Our target is the small subunit of exodeoxyribonuclease 7 from Legionella pneumophila: MSKGIHFEQSITELEEIVRQLEKGELTLEESLKQFEKGISLARRCQNALNQAEQKIETLTGTDSNIELDSDEQTSD

We start from this 80-residue minibinder: SSDAEIAALARRALEWLLRLVRQISPEEFRRNRSIIHDVVIKLAELAGVYYARRLVEERGDSKDGVIEILEEVIREVEAQ

A model of the two together, with the target as the first chain:
């Protein structure tokens, strides 16, 4: 499945944000907005990684049959 | 691996933020202090330095204080 494409696109987008900052052509306001955008994206990437890691453990595990998490979703 | 990639990008962003803060005037800093604080704290956390919030609360009111905080955070990240 191509679920990894969304993560790769997100990492590529995050790297592009950093490259734009490093060019030094942005105003202060533009730079701060890019920082905020990058932080938000990085948090989403980290959350997606945590969810994927739990799913992989369920699918591959010798400790499958562990009914710890019920669904693929946990609030908060 | 992927967490390491995010941390490495956060480290690069912290270095650029330090250059940005050094370049802006104290007036520009004061107008944007709240967002600069937030960015410093969150980038530091992404890079694995979780005590930055306390430093910002203690010393973040001045431009020079934020510069010192960023220098300290970057040094900590480099030591990891």
């Amino acid at each position: 499945m191509s679920k990894g494409i969304h993560f790769e696109q997100s990492i590529t987008e995050l790297e592009e944000i950093v490259r734009q900052l490093e060019k030094g052509e942005l105003t202060l306001e533009e730079s701060l907005k890019q920082f905020e955008k990058g932080i938000s994206l990085a948090r989403r990437c980290q959350n997606a990684l945590n969810q994927a890691e739990q799913k992989i453990e369920t699918l591959t595990g010798t400790d499958s049959n562990i009914e710890l998490d019920s669904d693929e979703q946990t609030s908060d | 691996s992927s967490d390491a990639e995010i941390a490495a990008l956060a480290r690069r962003a912290l270095e650029w933020l330090l250059r940005l803060v050094r370049q802006i005037s104290p007036e520009e800093f004061r107008r944007n202090r709240s967002i600069i604080h937030d960015v410093v704290i969150k980038l530091a956390e992404l890079a694995g330095v979780y005590y930055a919030r306390r430093l910002v609360e203690e010393r973040g009111d001045s431009k020079d204080g934020v510069i010192e905080i960023l220098e300290e955070v970057i040094r900590e990240v480099e030591a990891q």

The site is mostly helical. The target offers hydrophobic side chains, including Leu14, Val18, Leu21, Leu28, Leu32, Phe35 and Ile39, among charged ones, and the binder faces them with its first two helices. All the structures and binding effects here come from computation, not from measurement. Each mutant is compared with the parent sequence, meaning the best design so far.

Against the target, Trp16Gln with Ile24Arg makes for a far better predicted binder. In helix 1, Trp16 touches target Leu21, Glu22, Gly24 and Phe35 and hydrogen-bonds to the Leu21 backbone; glutamine keeps only the packing against Leu21 and Glu22. Loop position 24 touches target Leu28 either way, while binder Leu20 gains target Ser31. We can't divide the credit, and both swaps go forward.

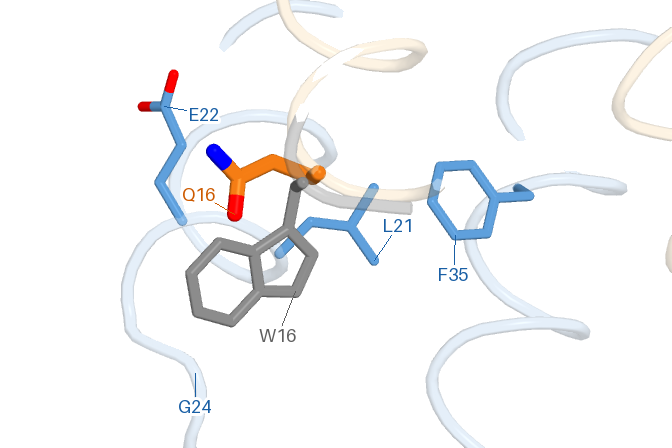
Trp16Gln, with the old side chain gray, the new one orange, and target Leu21, Glu22, Gly24 and Phe35 blue. In every panel, a dashed line is a polar contact in that particular model; the text counts only contacts that most of the models share.

Following Arg31Tyr and Val39Leu, both in helix 2, the binder is expected to hold about as tightly as the parent sequence, which we keep. Arg31 only grazes target Glu29, and tyrosine finds no lasting partner. Leucine at 39 retains valine's contact with target Phe35 but loses Ile39.

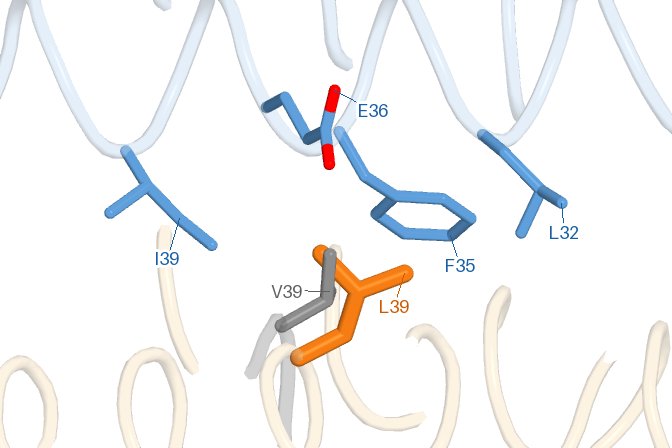
Val39Leu beside target Leu32, Phe35, Glu36 and Ile39.

So, the Lys42Tyr and Leu43Phe mutant versus the parent sequence: predicted binding is slightly weaker. Tyr42 removes a positive charge near target Arg43, and both new rings on helix 2 reach target Leu14. But the binder shifts, and its Leu17 loses target Phe35, which may offset those gains.

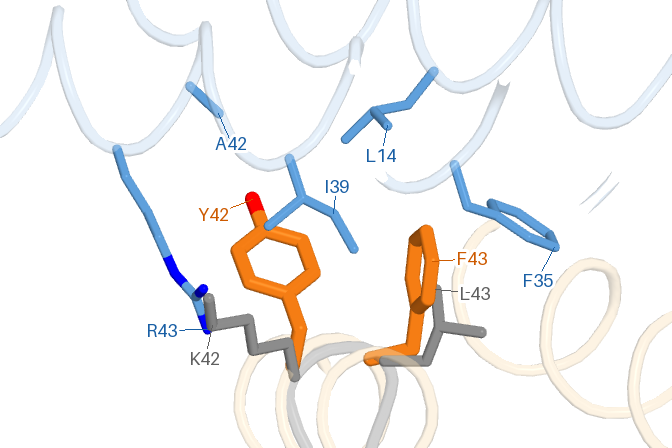
Lys42Tyr and Leu43Phe near target Leu14, Phe35, Ile39 and Arg43, with the old binder overlaid on the new pose.

Leu17Tyr with Val39Met makes for a far worse binder in the prediction. The original residues both touch target Phe35, one from each helix, and the mutant cannot be placed reliably. Crowding is plausible, though either swap could be responsible.

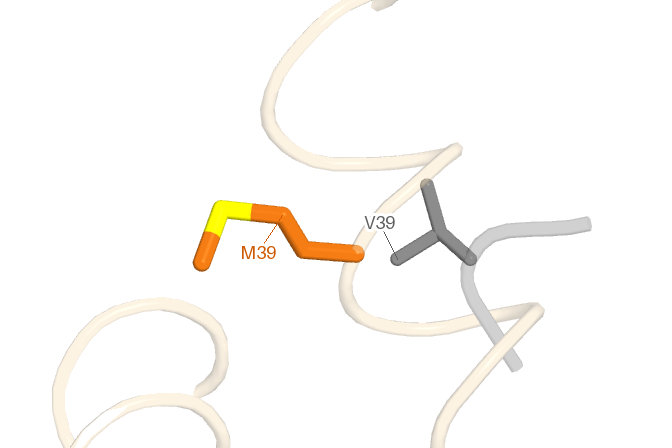
Val39Met, with the old binder superimposed on the new pose.

Following Gln16Ala, the binder is predicted to grip more tightly, and this becomes the parent sequence. Alanine touches target Leu21 and Glu22 just as glutamine does, so the contacts don't explain the gain. Perhaps alanine helps through its strong preference for helices.

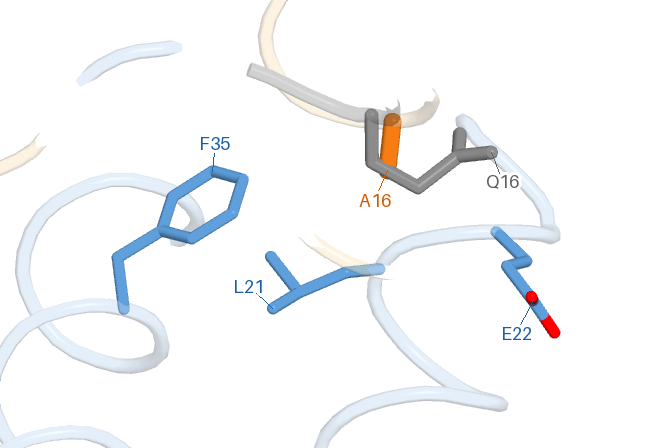
Gln16Ala beside target Leu21, Glu22 and Phe35.

Now Val39Trp with Lys42Arg versus the parent sequence: modelled binding is far weaker. Tryptophan keeps valine's partners and adds target Leu32 and Glu36, with a hydrogen bond to the Leu32 backbone. Arg42 trades an unfavorable neighbor, target Arg43, for a salt bridge to Glu36. These look like gains and leave the result unexplained, though the bulky ring may fit with strain.

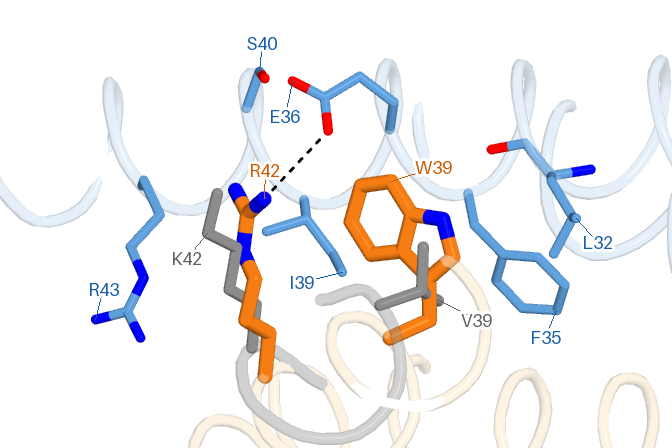
Val39Trp and Lys42Arg with target Leu32, Phe35, Glu36, Ile39 and Arg43.

Against the target, Ser34Asp leaves predicted binding essentially unchanged, and we don't carry it forward. Neither side chain at this helix 2 position makes a lasting contact with the target, which probably explains the indifference.

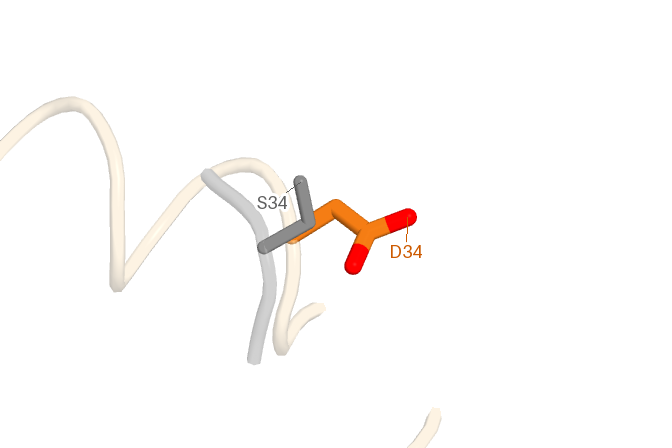
A close view of Ser34Asp on the binder.

Following Leu17Val and Leu46Tyr, we expect far looser binding. On helix 2, Tyr46 gives up leucine's contact with target Ala42 and forms hydrogen bonds to Arg43 and the Ile39 backbone. Meanwhile, the shorter Val17 scarcely reaches target Phe35. Lost hydrophobic packing may outweigh the new bonds.

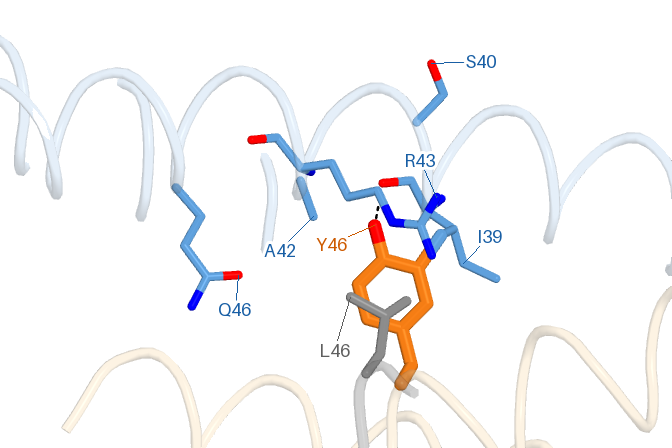
Leu46Tyr among target Ile39, Ala42, Arg43 and Gln46.

Take Ala13Tyr with Leu43Lys versus the parent sequence: computed binding is far weaker. Binder Ala13 and Leu43 both rest against target Phe35, and without them no dependable arrangement emerges. A large ring in a small space, or a charge on a hydrophobic surface, could each do this.

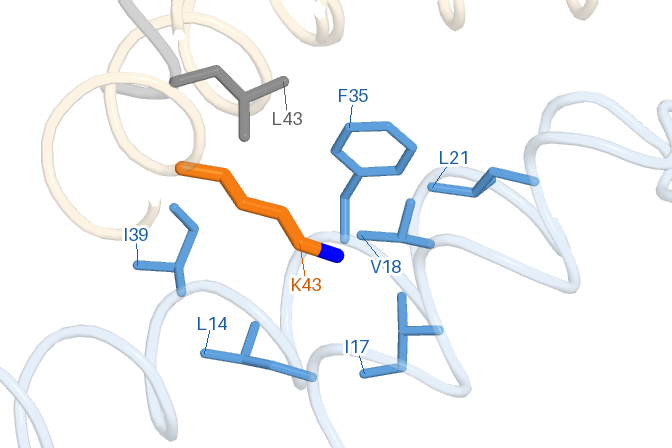
Leu43Lys with target Leu14, Val18, Leu21, Phe35 and Ile39.

Ala13Leu with Ile replacing leucine at 17, Leu17Ile, makes for about the same predicted binder, so the parent sequence stays. Both helix 1 positions still touch target Phe35, and Leu13 also reaches Val18. Position 13 can apparently take more than a methyl group, at least in this pairing.

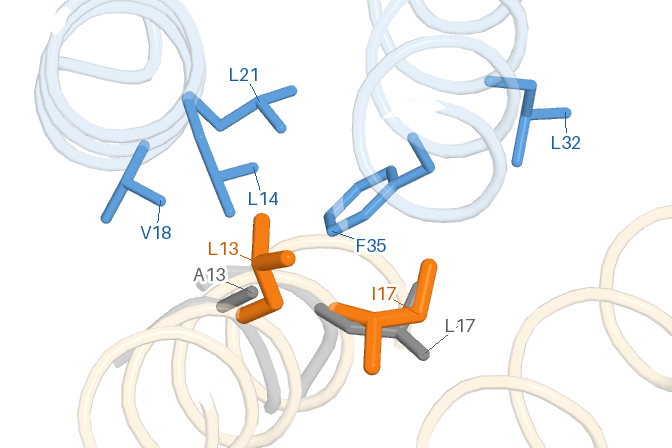
Ala13Leu and Leu17Ile facing target Val18, Leu21, Leu32 and Phe35.

Following Ala13Pro and Glu45Tyr, the binder is predicted to hold far less tightly. Ala13 touches target Phe35 and Glu45 pairs with target Arg43, whereas the mutant has no trustworthy placement. Proline probably disrupts helix 1, but removing the salt bridge from helix 2 may matter too.

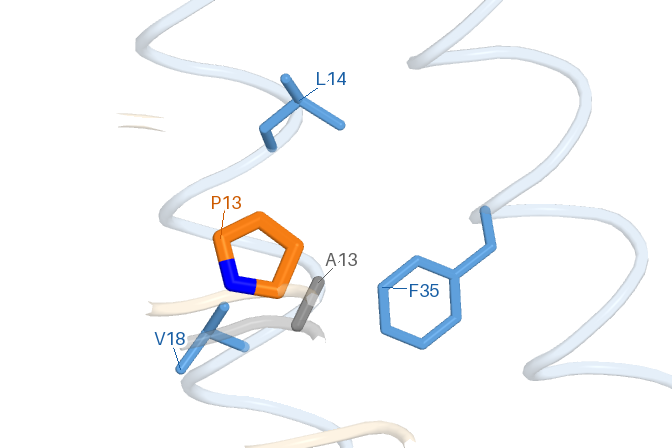
Ala13Pro near target Leu14, Val18 and Phe35.

So, Arg12His versus the parent sequence: the mutant's predicted binding is far weaker. From helix 1, Arg12 lies against target Val18 and forms salt bridges with Glu15 and Glu22. Histidine gives no convincing complex, presumably because it is shorter and mostly uncharged.

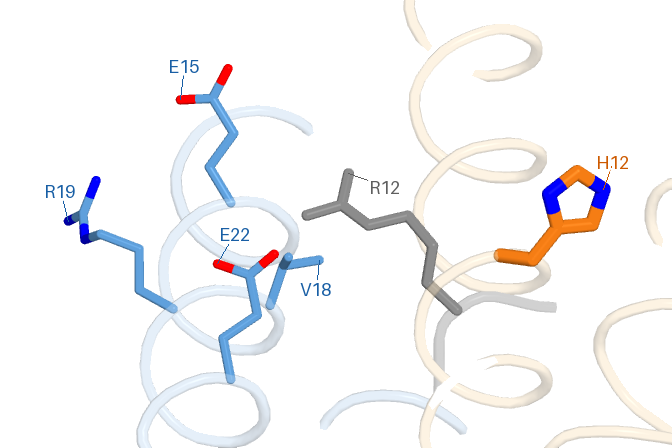
Arg12His beside target Glu15, Val18, Arg19 and Glu22.

Against the target, Leu9His with Ala16His makes for a far worse modelled binder. In helix 1, His9 keeps target Leu14 and Glu15 but loses Val18. His16 gains target Phe35 and a hydrogen bond to the Leu21 backbone, while binder Arg12 loses its bridge to Glu15. Polar rings may suit this hydrophobic stretch poorly, though neither swap is tested alone.

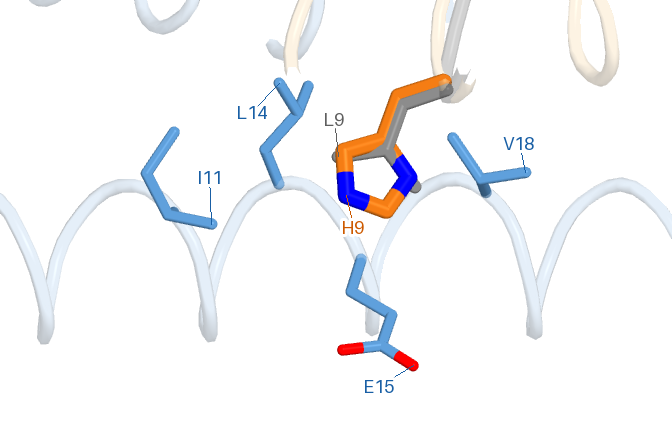
Leu9His with target Ile11, Leu14, Glu15 and Val18.

Following Val39Lys, expected affinity is about the same, and we keep valine. Lysine preserves the contacts with target Phe35 and Ile39 and adds a salt bridge to Glu36. Its flexible carbon chain probably stands in for valine while the charge reaches outward.

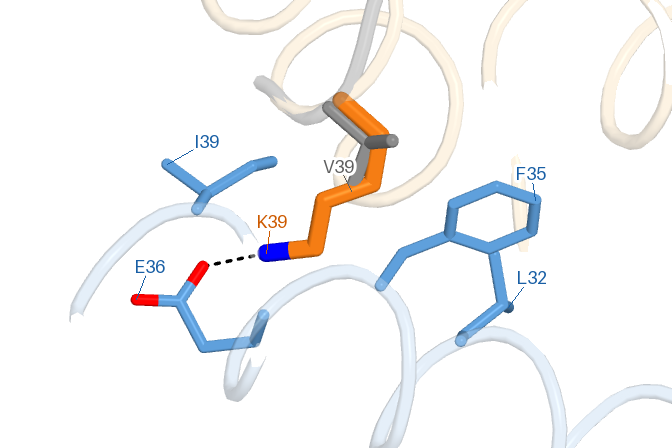
Val39Lys beside target Leu32, Phe35, Glu36 and Ile39.

Now Arg19Tyr with Leu20Tyr versus the parent sequence: they are predicted to bind about equally, so neither swap stays. Late in helix 1, position 19 goes from brushing target Glu22 to touching Gly24. Tyr20 loses target Leu28, but reaches Phe35 and hydrogen-bonds to the backbones of Leu21 and Leu26. The broader contact brings no evident benefit.

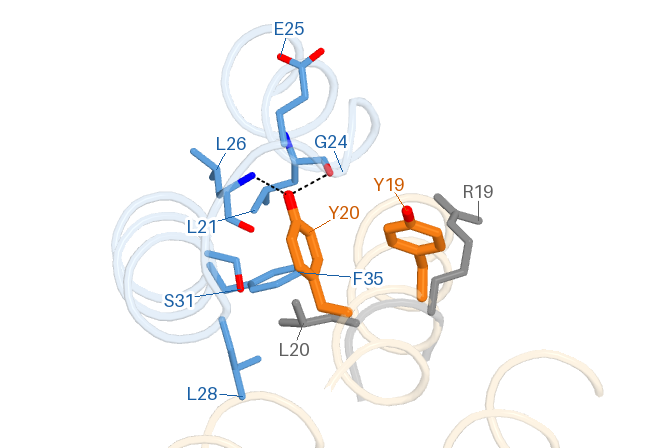
Arg19Tyr and Leu20Tyr with target Leu21, Gly24, Leu26, Leu28, Ser31 and Phe35.

Leu17Ile with Val56Leu makes for a worse predicted binder. Isoleucine still touches target Phe35, and position 56, in helix 3, has no stable target contact either way. Binder Ile36 loses target Leu32, but the contacts offer no clear cause.

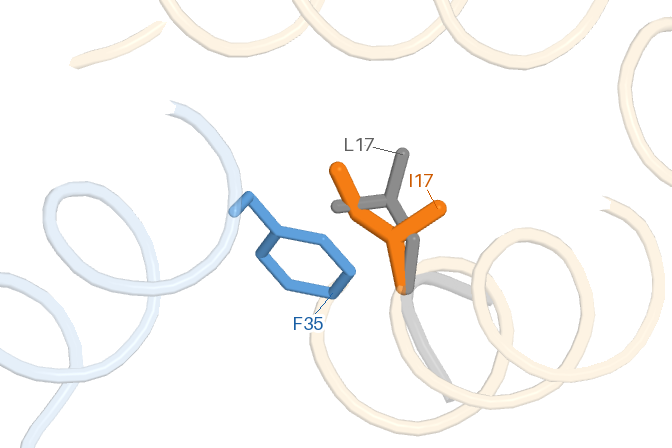
Leu17Ile next to target Phe35.

Following Leu17Ile alone, the binder is expected to hold far less tightly. Contact with target Phe35 survives, but binder Leu9 loses target Val18 and binder Ala16 loses target Leu21. Branching near the backbone may disturb how helix 1 sits. Since this swap fares better alongside Ala13Leu or Val56Leu, its cost seems to depend on context.

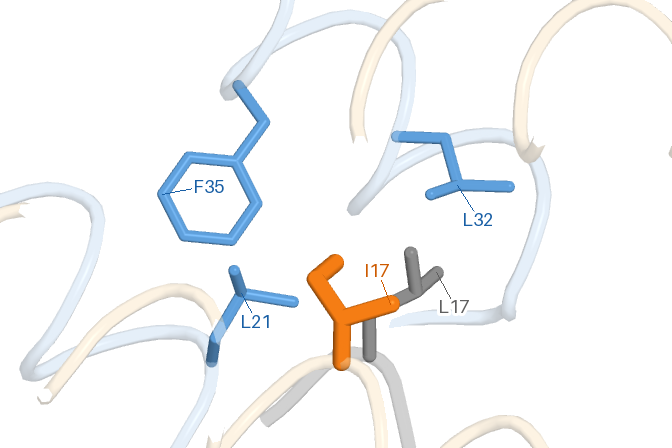
Leu17Ile with target Leu21, Leu32 and Phe35.

Then Arg12Tyr versus the parent sequence: computed binding is far weaker. Tyrosine cannot reproduce arginine's salt bridges to target Glu15 and Glu22, and the binder's position becomes uncertain. Together with histidine, this suggests that a long, positive side chain matters here.

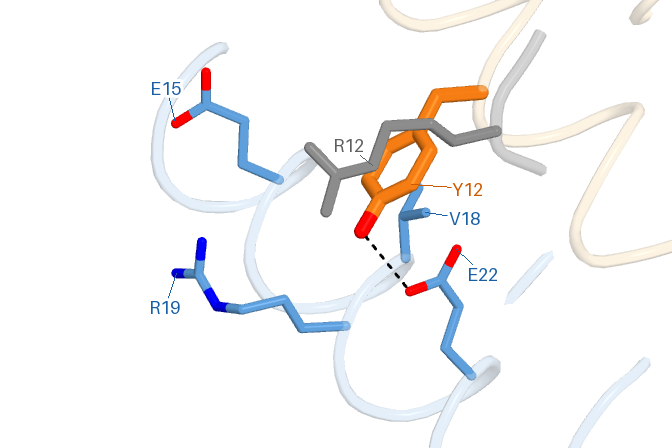
Arg12Tyr facing target Glu15, Val18, Arg19 and Glu22.

Against the target, Glu5Arg with Ile35Arg makes for a slightly better predicted binder, and we keep both. In helix 1, Glu5 only skims target Ile11; arginine settles against it and bridges to Glu8. In helix 2, Arg35 keeps isoleucine's contact with target Leu32 and adds salt bridges to Glu29 and Glu36. Matching these acidic residues probably helps, though we can't say which swap contributes more.

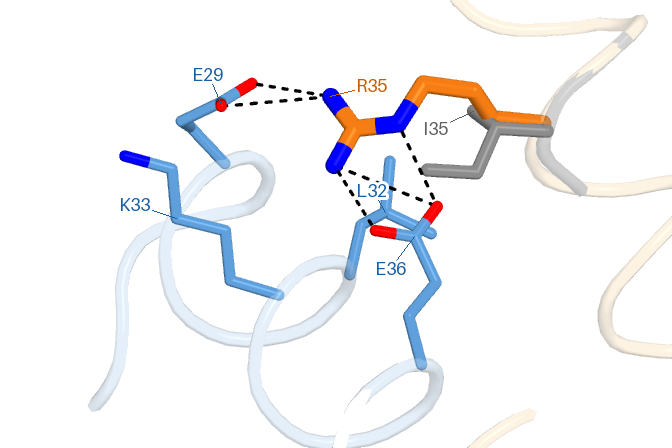
Ile35Arg among target Glu29, Leu32, Lys33 and Glu36.

That mutant is our best overall. It carries Glu5Arg, Trp16Ala, Ile24Arg and Ile35Arg, has a confidently modelled interface, and is predicted to bind far better than the start. Here is its sequence: SSDARIAALARRALEALLRLVRQRSPEEFRRNRSRIHDVVIKLAELAGVYYARRLVEERGDSKDGVIEILEEVIREVEAQ

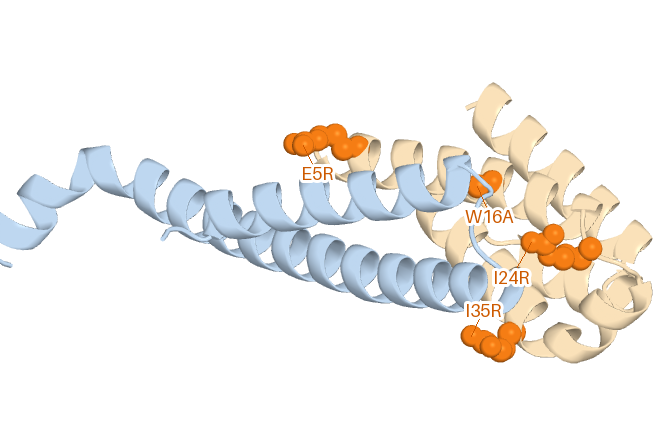
The final complex, with the target pale blue, the binder pale orange, and side chains that differ from the start as orange spheres.

So what does this target want? The predictions favor a hydrophobic center, with binder Ala13, Leu17, Val39 and Leu43 around target Phe35, extended by binder Ile6, Leu9, Leu20 and Leu46. Leucine is the preferred residue at 17, and alanine beats glutamine at 16. Position 39 tolerates lysine, and in paired swaps 13 tolerates leucine and 20 tyrosine.

Around that center, they favor arginines: above all binder Arg12 by target Glu22, then Arg5 and Arg35 as a modestly helpful pair facing target glutamates. Binder Arg24 stays too, though its own contribution is untested.

They argue against histidine or tyrosine at 12 and isoleucine alone at 17. On the less direct evidence of paired swaps, they also discourage histidine at 9 and 16, proline or tyrosine at 13, lysine at 43, and large rings at 17, 39 or 46. Extra hydrogen bonds alone are a poor guide here, so preserve the central packing first, then match the charges around it.